The starting design is a 125-residue nanobody (VHH) with no reliably predicted way of sitting on its target, an HPt domain-containing protein from Planctomycetota. All structures and binding effects here come from computation, not measurement.

Target: MRLLNFEMMTNLQNTEPLTNDNNLNLYATLSIFVTKAPRLMDCIQETIKSENITELEEYAAKLIIFSDNAQLEGFTQRVKNLIIAARENNFHIAEKEVESLRESFEKMTKMVCSAI

Starting nanobody: QVQLQESGGGLVQAGGSLRLSCAASGHTFSIDVVGWFRQAPGKEREFVGAISWRGGSTSYADSVKDRFTISRDNAKNTVYLEMNNLKPEDTAVYYCAASPILARYPDRPLLYAYWGQGTQVTVSS

A model of the two together, with the target as the first chain:
């Protein structure tokens, strides 16, 4: 009984050592997202103005990779909604979605700066 | 993070068949598309085909369209590339890759965030 509890605690520690690593990984991925997202949003906005679906999808895929790695599910879904709007030739809605993404990014940036 | 592992490569005679597997693990809920790419020695990587993760719709490069079939087993988080009537020009390292978006044209490697290590397919004449 005691030996089994020790083995359970050891197994939890082997899984649980990732708790600090998960927090450090989350901060690292969030830092990368904060660094990369502004240019990607600028590129996406330019592809909306030029109605270039191919480039829009490529920039959006990169942005989603960063937001998904940072576990920003809401942000990721909004980028996916932007792609859907652009595919439907509704570039007015797509531009509103980019503006909304920038607003969400600014709020997130304030939270990151506060944590530092 | 998503990990991809190809298997099923090997040596096969021309006219033969081979089935490759791509097993996905990790945060697989983020996958919308799995694509197959291949790279022959001294050549650029080329698109083979893709399957949507949830809808099952497929697309193929013209060079393989009537010979290759992509399928998915949702219960096993595995995508298959079934290759029939193989030709020596099909000799390559085959890669599976995963994308977080369902793009209009899935043949662009820049769409794919996660890549397997590759499996060799050799077709002898």
């Amino acid at each position: 009984m005691r030996l089994l509890n020790f083995e359970m605690m050891t197994n939890l520690q082997n899984t649980e050592p990732l708790t600090n690593d998960n927090n450090l990984n989350l901060y690292a991925t969030l830092s990368i997202f904060v660094t990369k997202a502004p240019r990607l949003m600028d590129c996406i906005q330019e592809t909306i103005k030029s109605e270039n679906i191919t480039e829009l999808e490529e920039y959006a895929a990169k942005l989603i990779i960063f937001s998904d790695n940072a576990q920003l599910e809401g942000f990721t879904q909004r980028v996916k909604n932007l792609i859907i709007a652009a595919r439907e030739n509704n570039f007015h809605i797509a531009e509103k979605e980019v503006e909304s993404l920038r607003e969400s990014f600014e709020k997130m940036t304030k939270m990151v700066c506060s944590a530092i | 993070q998503v990990q991809l592992q190809e298997s099923g490569g090997g040596l096969v005679q021309a006219g033969g068949s081979l089935r490759l597997s791509c097993a996905a693990s990790g945060h697989t809920f983020s996958i919308d598309v799995v694509g197959w790419f291949r790279q022959a020695p001294g050549k650029e990587r080329e698109f083979v085909g893709a399957i949507s993760w949830r809808g099952g719709s497929t697309s193929y490069a013209d060079s393989v369209k009537d010979r290759f079939t992509i399928s998915r087993d949702n219960a096993k988080n595995t995508v298959y590339l079934e290759m029939n009537n193989l030709k020596p020009e099909d000799t390559a390292v085959y890669y599976c890759a995963a994308s977080p978006i369902l793009a209009r044209y899935p043949d662009r490697p820049l769409l794919y965030a996660y890549w397997g290590q590759g499996t060799q397919v050799t077709v002898s004449s």

Residues are numbered sequentially along each chain, not by an antibody scheme. Every change is made in the nanobody, on the best design so far.

Q: What does Y105A do in CDR3, where the starting design's uncertain placement leaves the tyrosine without known partners?

A: Predicted binding stays about the same, and the change is not kept. A105 has no consistent contact with the target, so the position may contribute little at this stage.

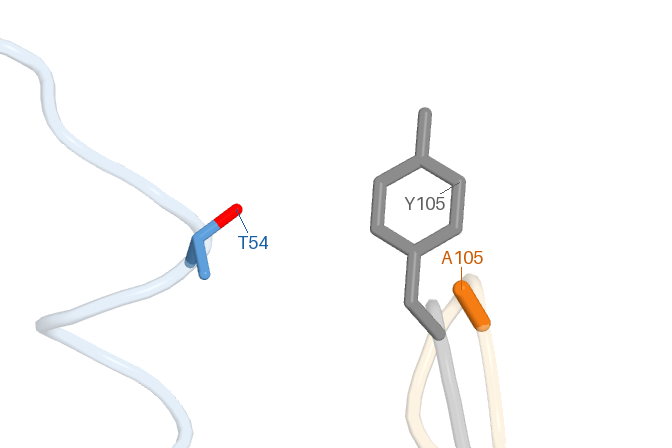
Y105A is shown near target T54, with the old side chain gray, the new one orange and target residues blue. Dashes in these pictures mark polar contacts in a single prediction; only those that persist from model to model count as bonds in the text.

Q: I101, also in CDR3, has no dependable contacts either. What happens with I101R?

A: The variant is a poorer predicted binder. Its placement remains uncertain, so contacts cannot say why a long, charged side chain fares worse.

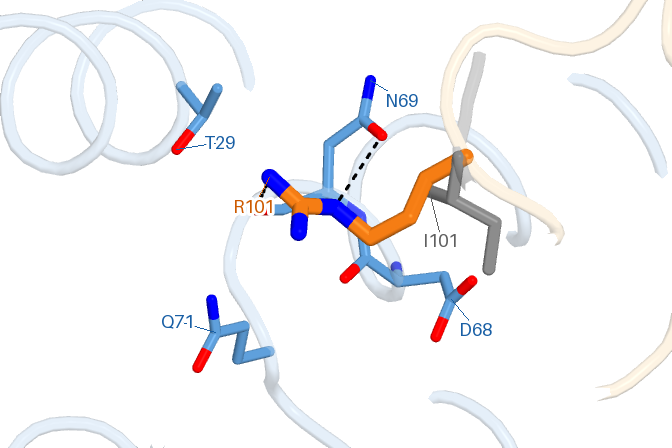
I101R is shown with target T29, D68, N69 and Q71, the old binder laid onto the new pose.

Q: And I101M, which keeps that position hydrophobic?

A: Computed binding goes down here too, again without a trustworthy pose. Hydrophobicity alone seems insufficient, and isoleucine's branched shape may matter.

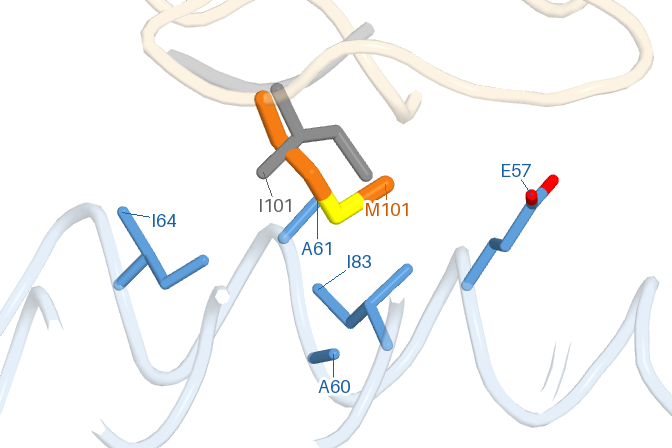
I101M is shown with target E57, A60, A61, I64 and I83.

Q: What about R108D, which reverses the charge of a CDR3 residue with no established partners?

A: It is predicted to bind more weakly. The binder still finds no settled position, so the idea that an acidic patch of the target repels aspartate is only a guess.

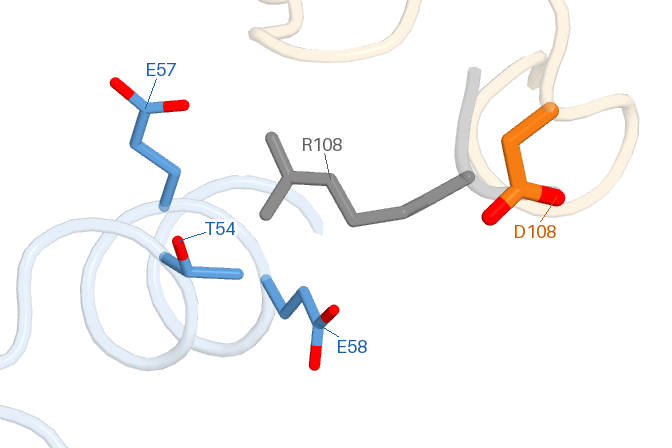
R108D is shown with target T54, E57 and E58.

Q: How does P100L fare, replacing a CDR3 proline whose contacts are likewise unknown?

A: This is a better predicted binder and becomes the best design so far. A defined pose emerges, with L100 resting against target I64 and D68 and its backbone hydrogen bonding to target K80. Leucine probably covers exposed hydrophobic helix surface, and removing proline may also free the loop to fit.

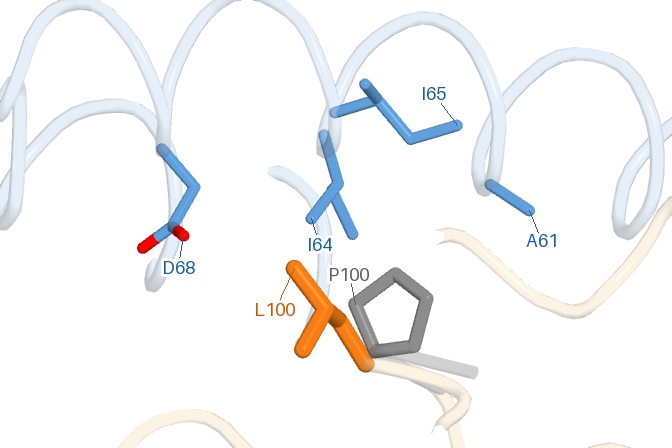
P100L is shown with target A61, I64, I65 and D68.

Q: With L100 in place, A113 in CDR3 lies against target I65. What comes of A113G?

A: Computed binding goes up, and the change is carried forward. G113 only grazes target I65, but binder I101 gains contact with target I64. Losing the methyl group may let the loop settle more favorably.

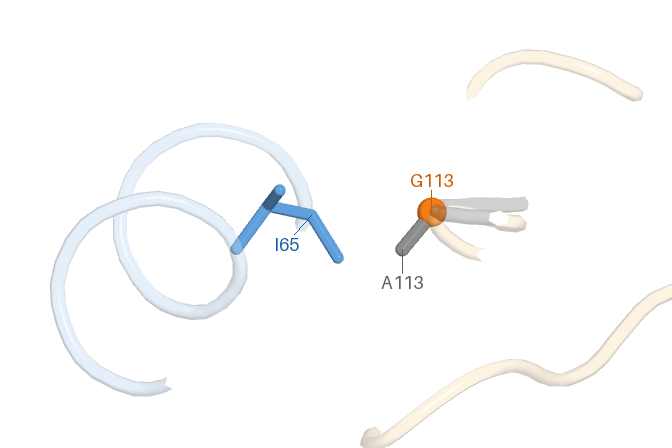
A113G is shown with target I65.

Q: R104 in CDR3 hydrogen bonds through its backbone to target E57 and also bonds to the backbone of target R87. What does R104G do?

A: The variant is predicted to bind much more weakly. G104 keeps no lasting contact, binder I101 and A103 leave target E57, and binder S30 loses its bond to target K80. Glycine may make the loop too flexible to hold its shape.

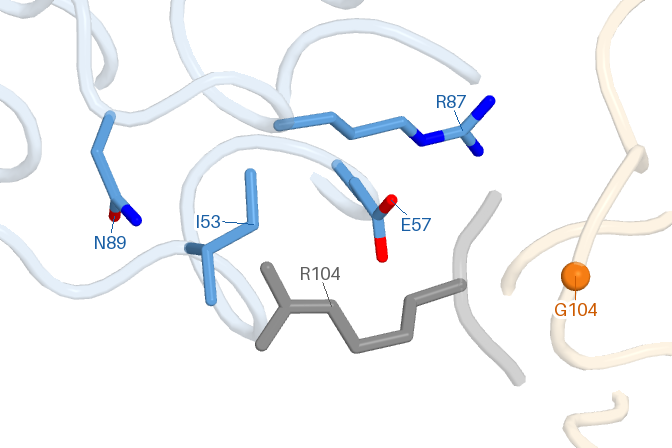
R104G is shown with target I53, E57, R87 and N89.

Q: In CDR1, S30 makes a backbone hydrogen bond to target K80. What follows from S30N?

A: Computed binding rises sharply, and N30 joins L100 and G113 in the best design so far. It keeps the backbone bond, leans against target K80 and adds hydrogen bonds to target D68 and E73. The longer amide side chain likely reaches carboxylates that serine cannot.

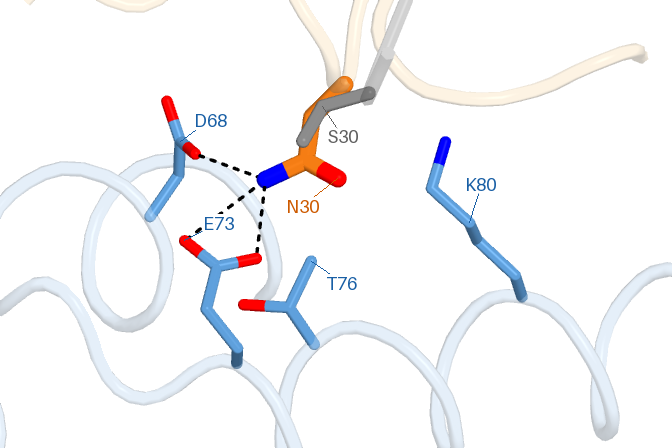
S30N is shown with target D68, E73, T76 and K80.

Q: L102 in CDR3 lies along target R87 and bonds to it through the backbone. How does L102S compare?

A: It is a far poorer predicted binder. The backbone bond survives, but the packing goes, and binder N30 and R104 lose contacts too. Serine is probably too small and polar to cover the hydrocarbon stretch of the target's arginine.

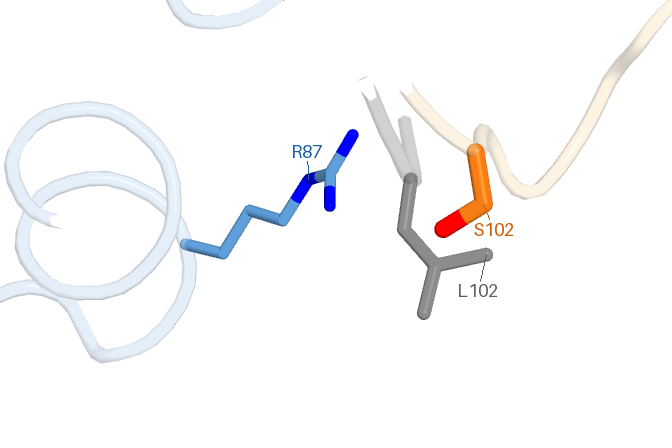
L102S is shown with target R87.

Q: What happens with L110N, at a CDR3 leucine that rests against target E58?

A: Computed binding drops steeply. N110 still touches target E58, yet binder N30, L102 and A103 lose packing elsewhere. The local contact does not explain this, though leucine may help support the loop's fold.

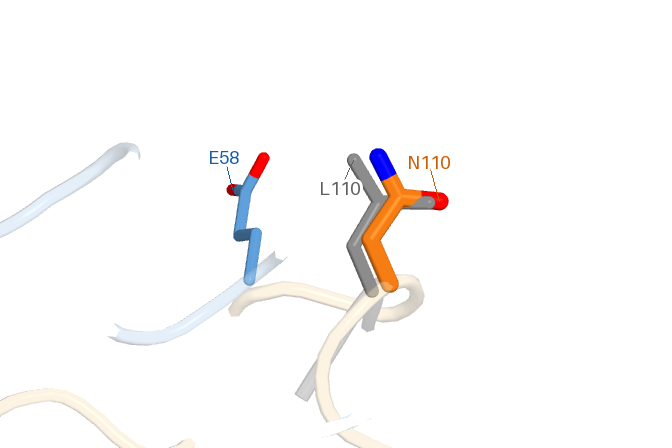
L110N is shown with target E58.

Q: Y114 in CDR3 sits against target I65 and hydrogen bonds to target D68 and N69. What is the effect of Y114I?

A: Much weaker binding is predicted. I114 still meets target I65 but cannot supply those hydrogen bonds, while binder N30 slips from target K80 and binder L102 loses its packing with target R87. Tyrosine's polar contacts probably help position the whole binder.

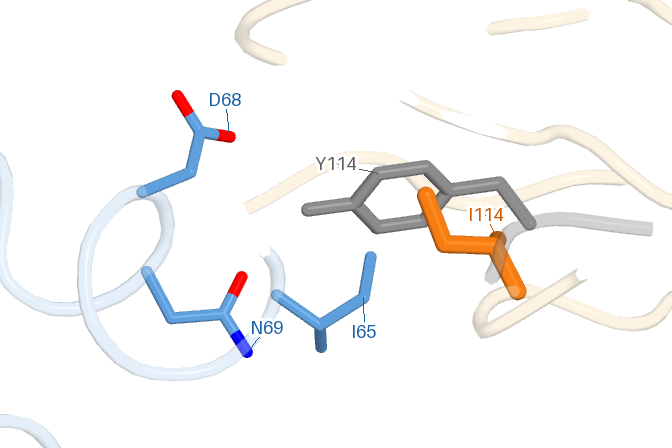
Y114I is shown with target I65, D68 and N69.

Q: I101 now nestles among target E57, A61, I64 and I83. What does the isomer swap I101L bring?

A: Computed binding falls a long way. L101 touches the same residues, but binder N30, L102 and R104 each lose contact elsewhere. Together with the arginine and methionine results, this suggests that the site favors isoleucine's particular shape, branched close to the backbone.

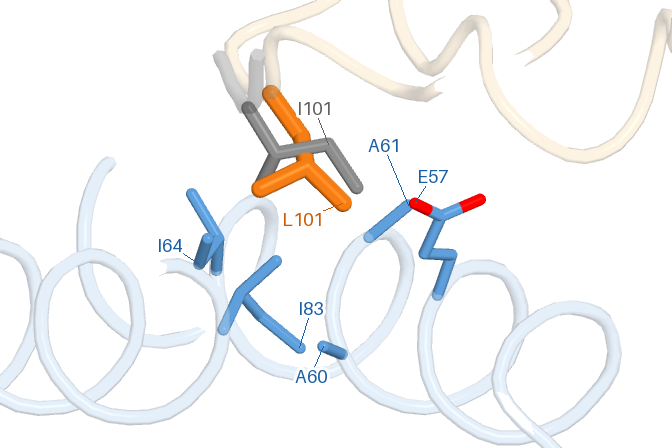
I101L is shown with target E57, A60, A61, I64 and I83.

Q: R108 now forms salt bridges with target E57 and E58, lies against target T54 and bonds to its backbone. How does R108K do?

A: The lysine variant is a much poorer predicted binder. K108 merely brushes target E58, and binder N30 and I101 lose contacts. Since both aspartate and lysine fall short, the site likely needs arginine's broad guanidinium group, which offers positive charge and can bond in several directions at once.

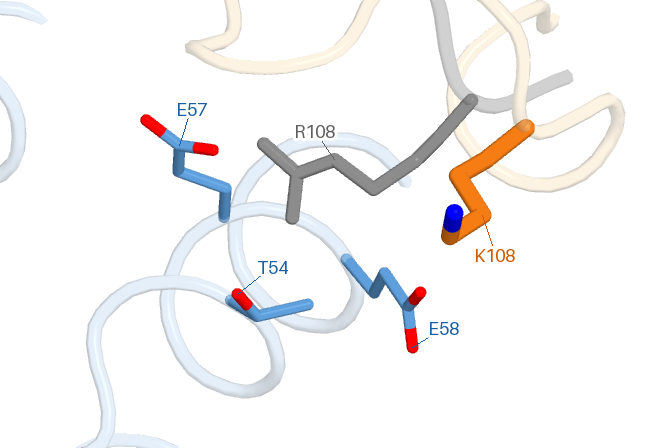
R108K is shown with target T54, E57 and E58.

Q: L111 in CDR3 presses against target E57 and E58. What about L111H?

A: It is predicted to bind far more weakly, and no reliable pose remains. A rigid, polar ring may fit poorly where leucine covers the glutamates' hydrocarbon stems, but there are no dependable contacts to confirm this.

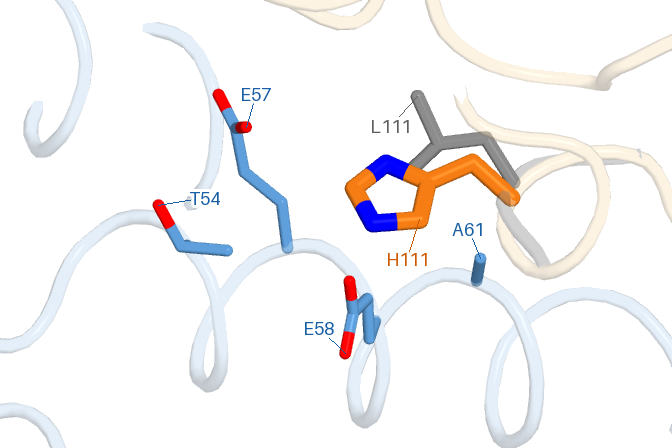
L111H is shown with target T54, E57, E58 and A61, the variant laid onto the earlier design's pose.

Q: What does Y114F do, keeping the ring that meets target I65 but removing the hydroxyl near target D68 and N69?

A: Computed binding goes down sharply. F114 only skims target N69, and binder N30, I101 and L102 lose packing. Neither isoleucine nor phenylalanine can stand in, which points to the hydroxyl as an anchor.

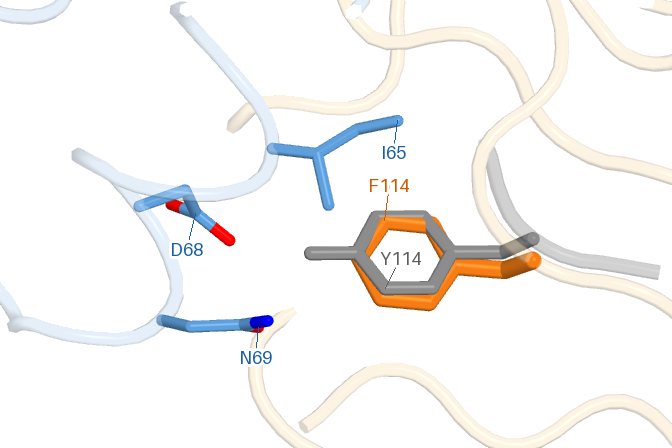
Y114F is shown with target I65, D68 and N69.

Q: Besides its bonds to target E57 and R87, R104 now touches target I53 and hydrogen bonds to target N89. What comes of R104K?

A: Predicted binding is essentially unchanged, and the best design so far keeps its arginine. K104 retains only the backbone bond to target E57. Set beside the glycine result, this suggests that a long, basic side chain that preserves the loop's shape matters more than arginine's own contacts.

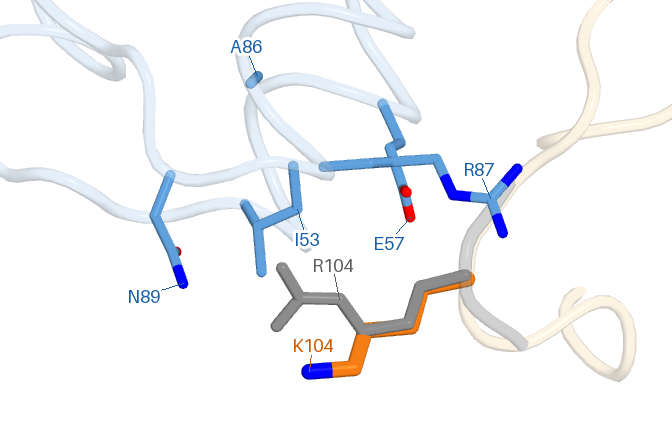
R104K is shown with target I53, E57, A86, R87 and N89.

Q: How does L110H fare, putting a ring where leucine meets target E58?

A: This variant is a far poorer predicted binder. H110 stays against target E58, but binder N30 and I101 lose contacts. As with asparagine, the losses lie elsewhere, hinting that a nonpolar residue here steadies the loop.

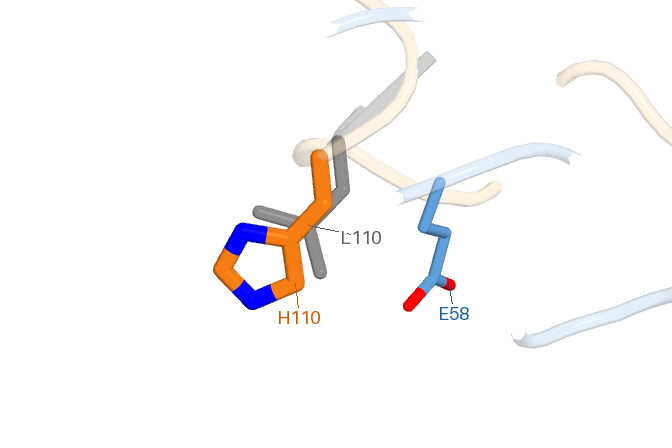
L110H is shown with target E58.

The best design overall carries P100L+A113G+S30N. It is predicted to bind much more tightly than the starting design, with a confidently modelled interface.

Final nanobody: QVQLQESGGGLVQAGGSLRLSCAASGHTFNIDVVGWFRQAPGKEREFVGAISWRGGSTSYADSVKDRFTISRDNAKNTVYLEMNNLKPEDTAVYYCAASLILARYPDRPLLYGYWGQGTQVTVSS

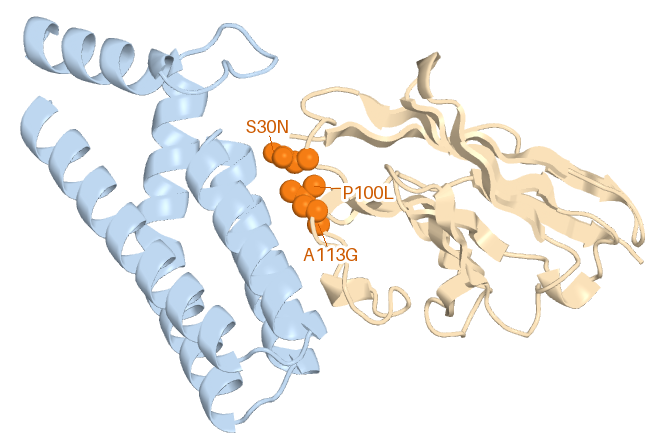
The whole final complex is shown with the target pale blue, the binder pale orange and the side chains that differ from the start as orange spheres.

On this mostly helical face of the target, the predictions favor a hydrophobic center ringed by specific polar contacts, supplied mainly by CDR3. Binder L100 and I101 cover the patch formed by target A61, I64, I65 and I83, with isoleucine preferred at 101 over the alternatives tried. Leucines at binder 102, 110 and 111 lie against the charged side chains of target R87, E58 and E57, and glycine suits binder 113 better than alanine.

Around that center, the predictions favor arginine at binder 108 for target E57 and E58, tyrosine at 114 for target D68 and N69, and asparagine at 30 for target D68, E73 and K80. Binder D32 adds a salt bridge to target K80, though its contribution is untested. Binder 104 accepts arginine or lysine.

The predictions argue against glycine at 104, polar replacements for leucines 102, 110 and 111, and even the conservative-looking I101L, R108K and Y114F, each of which disturbs modelled contacts well beyond the changed residue.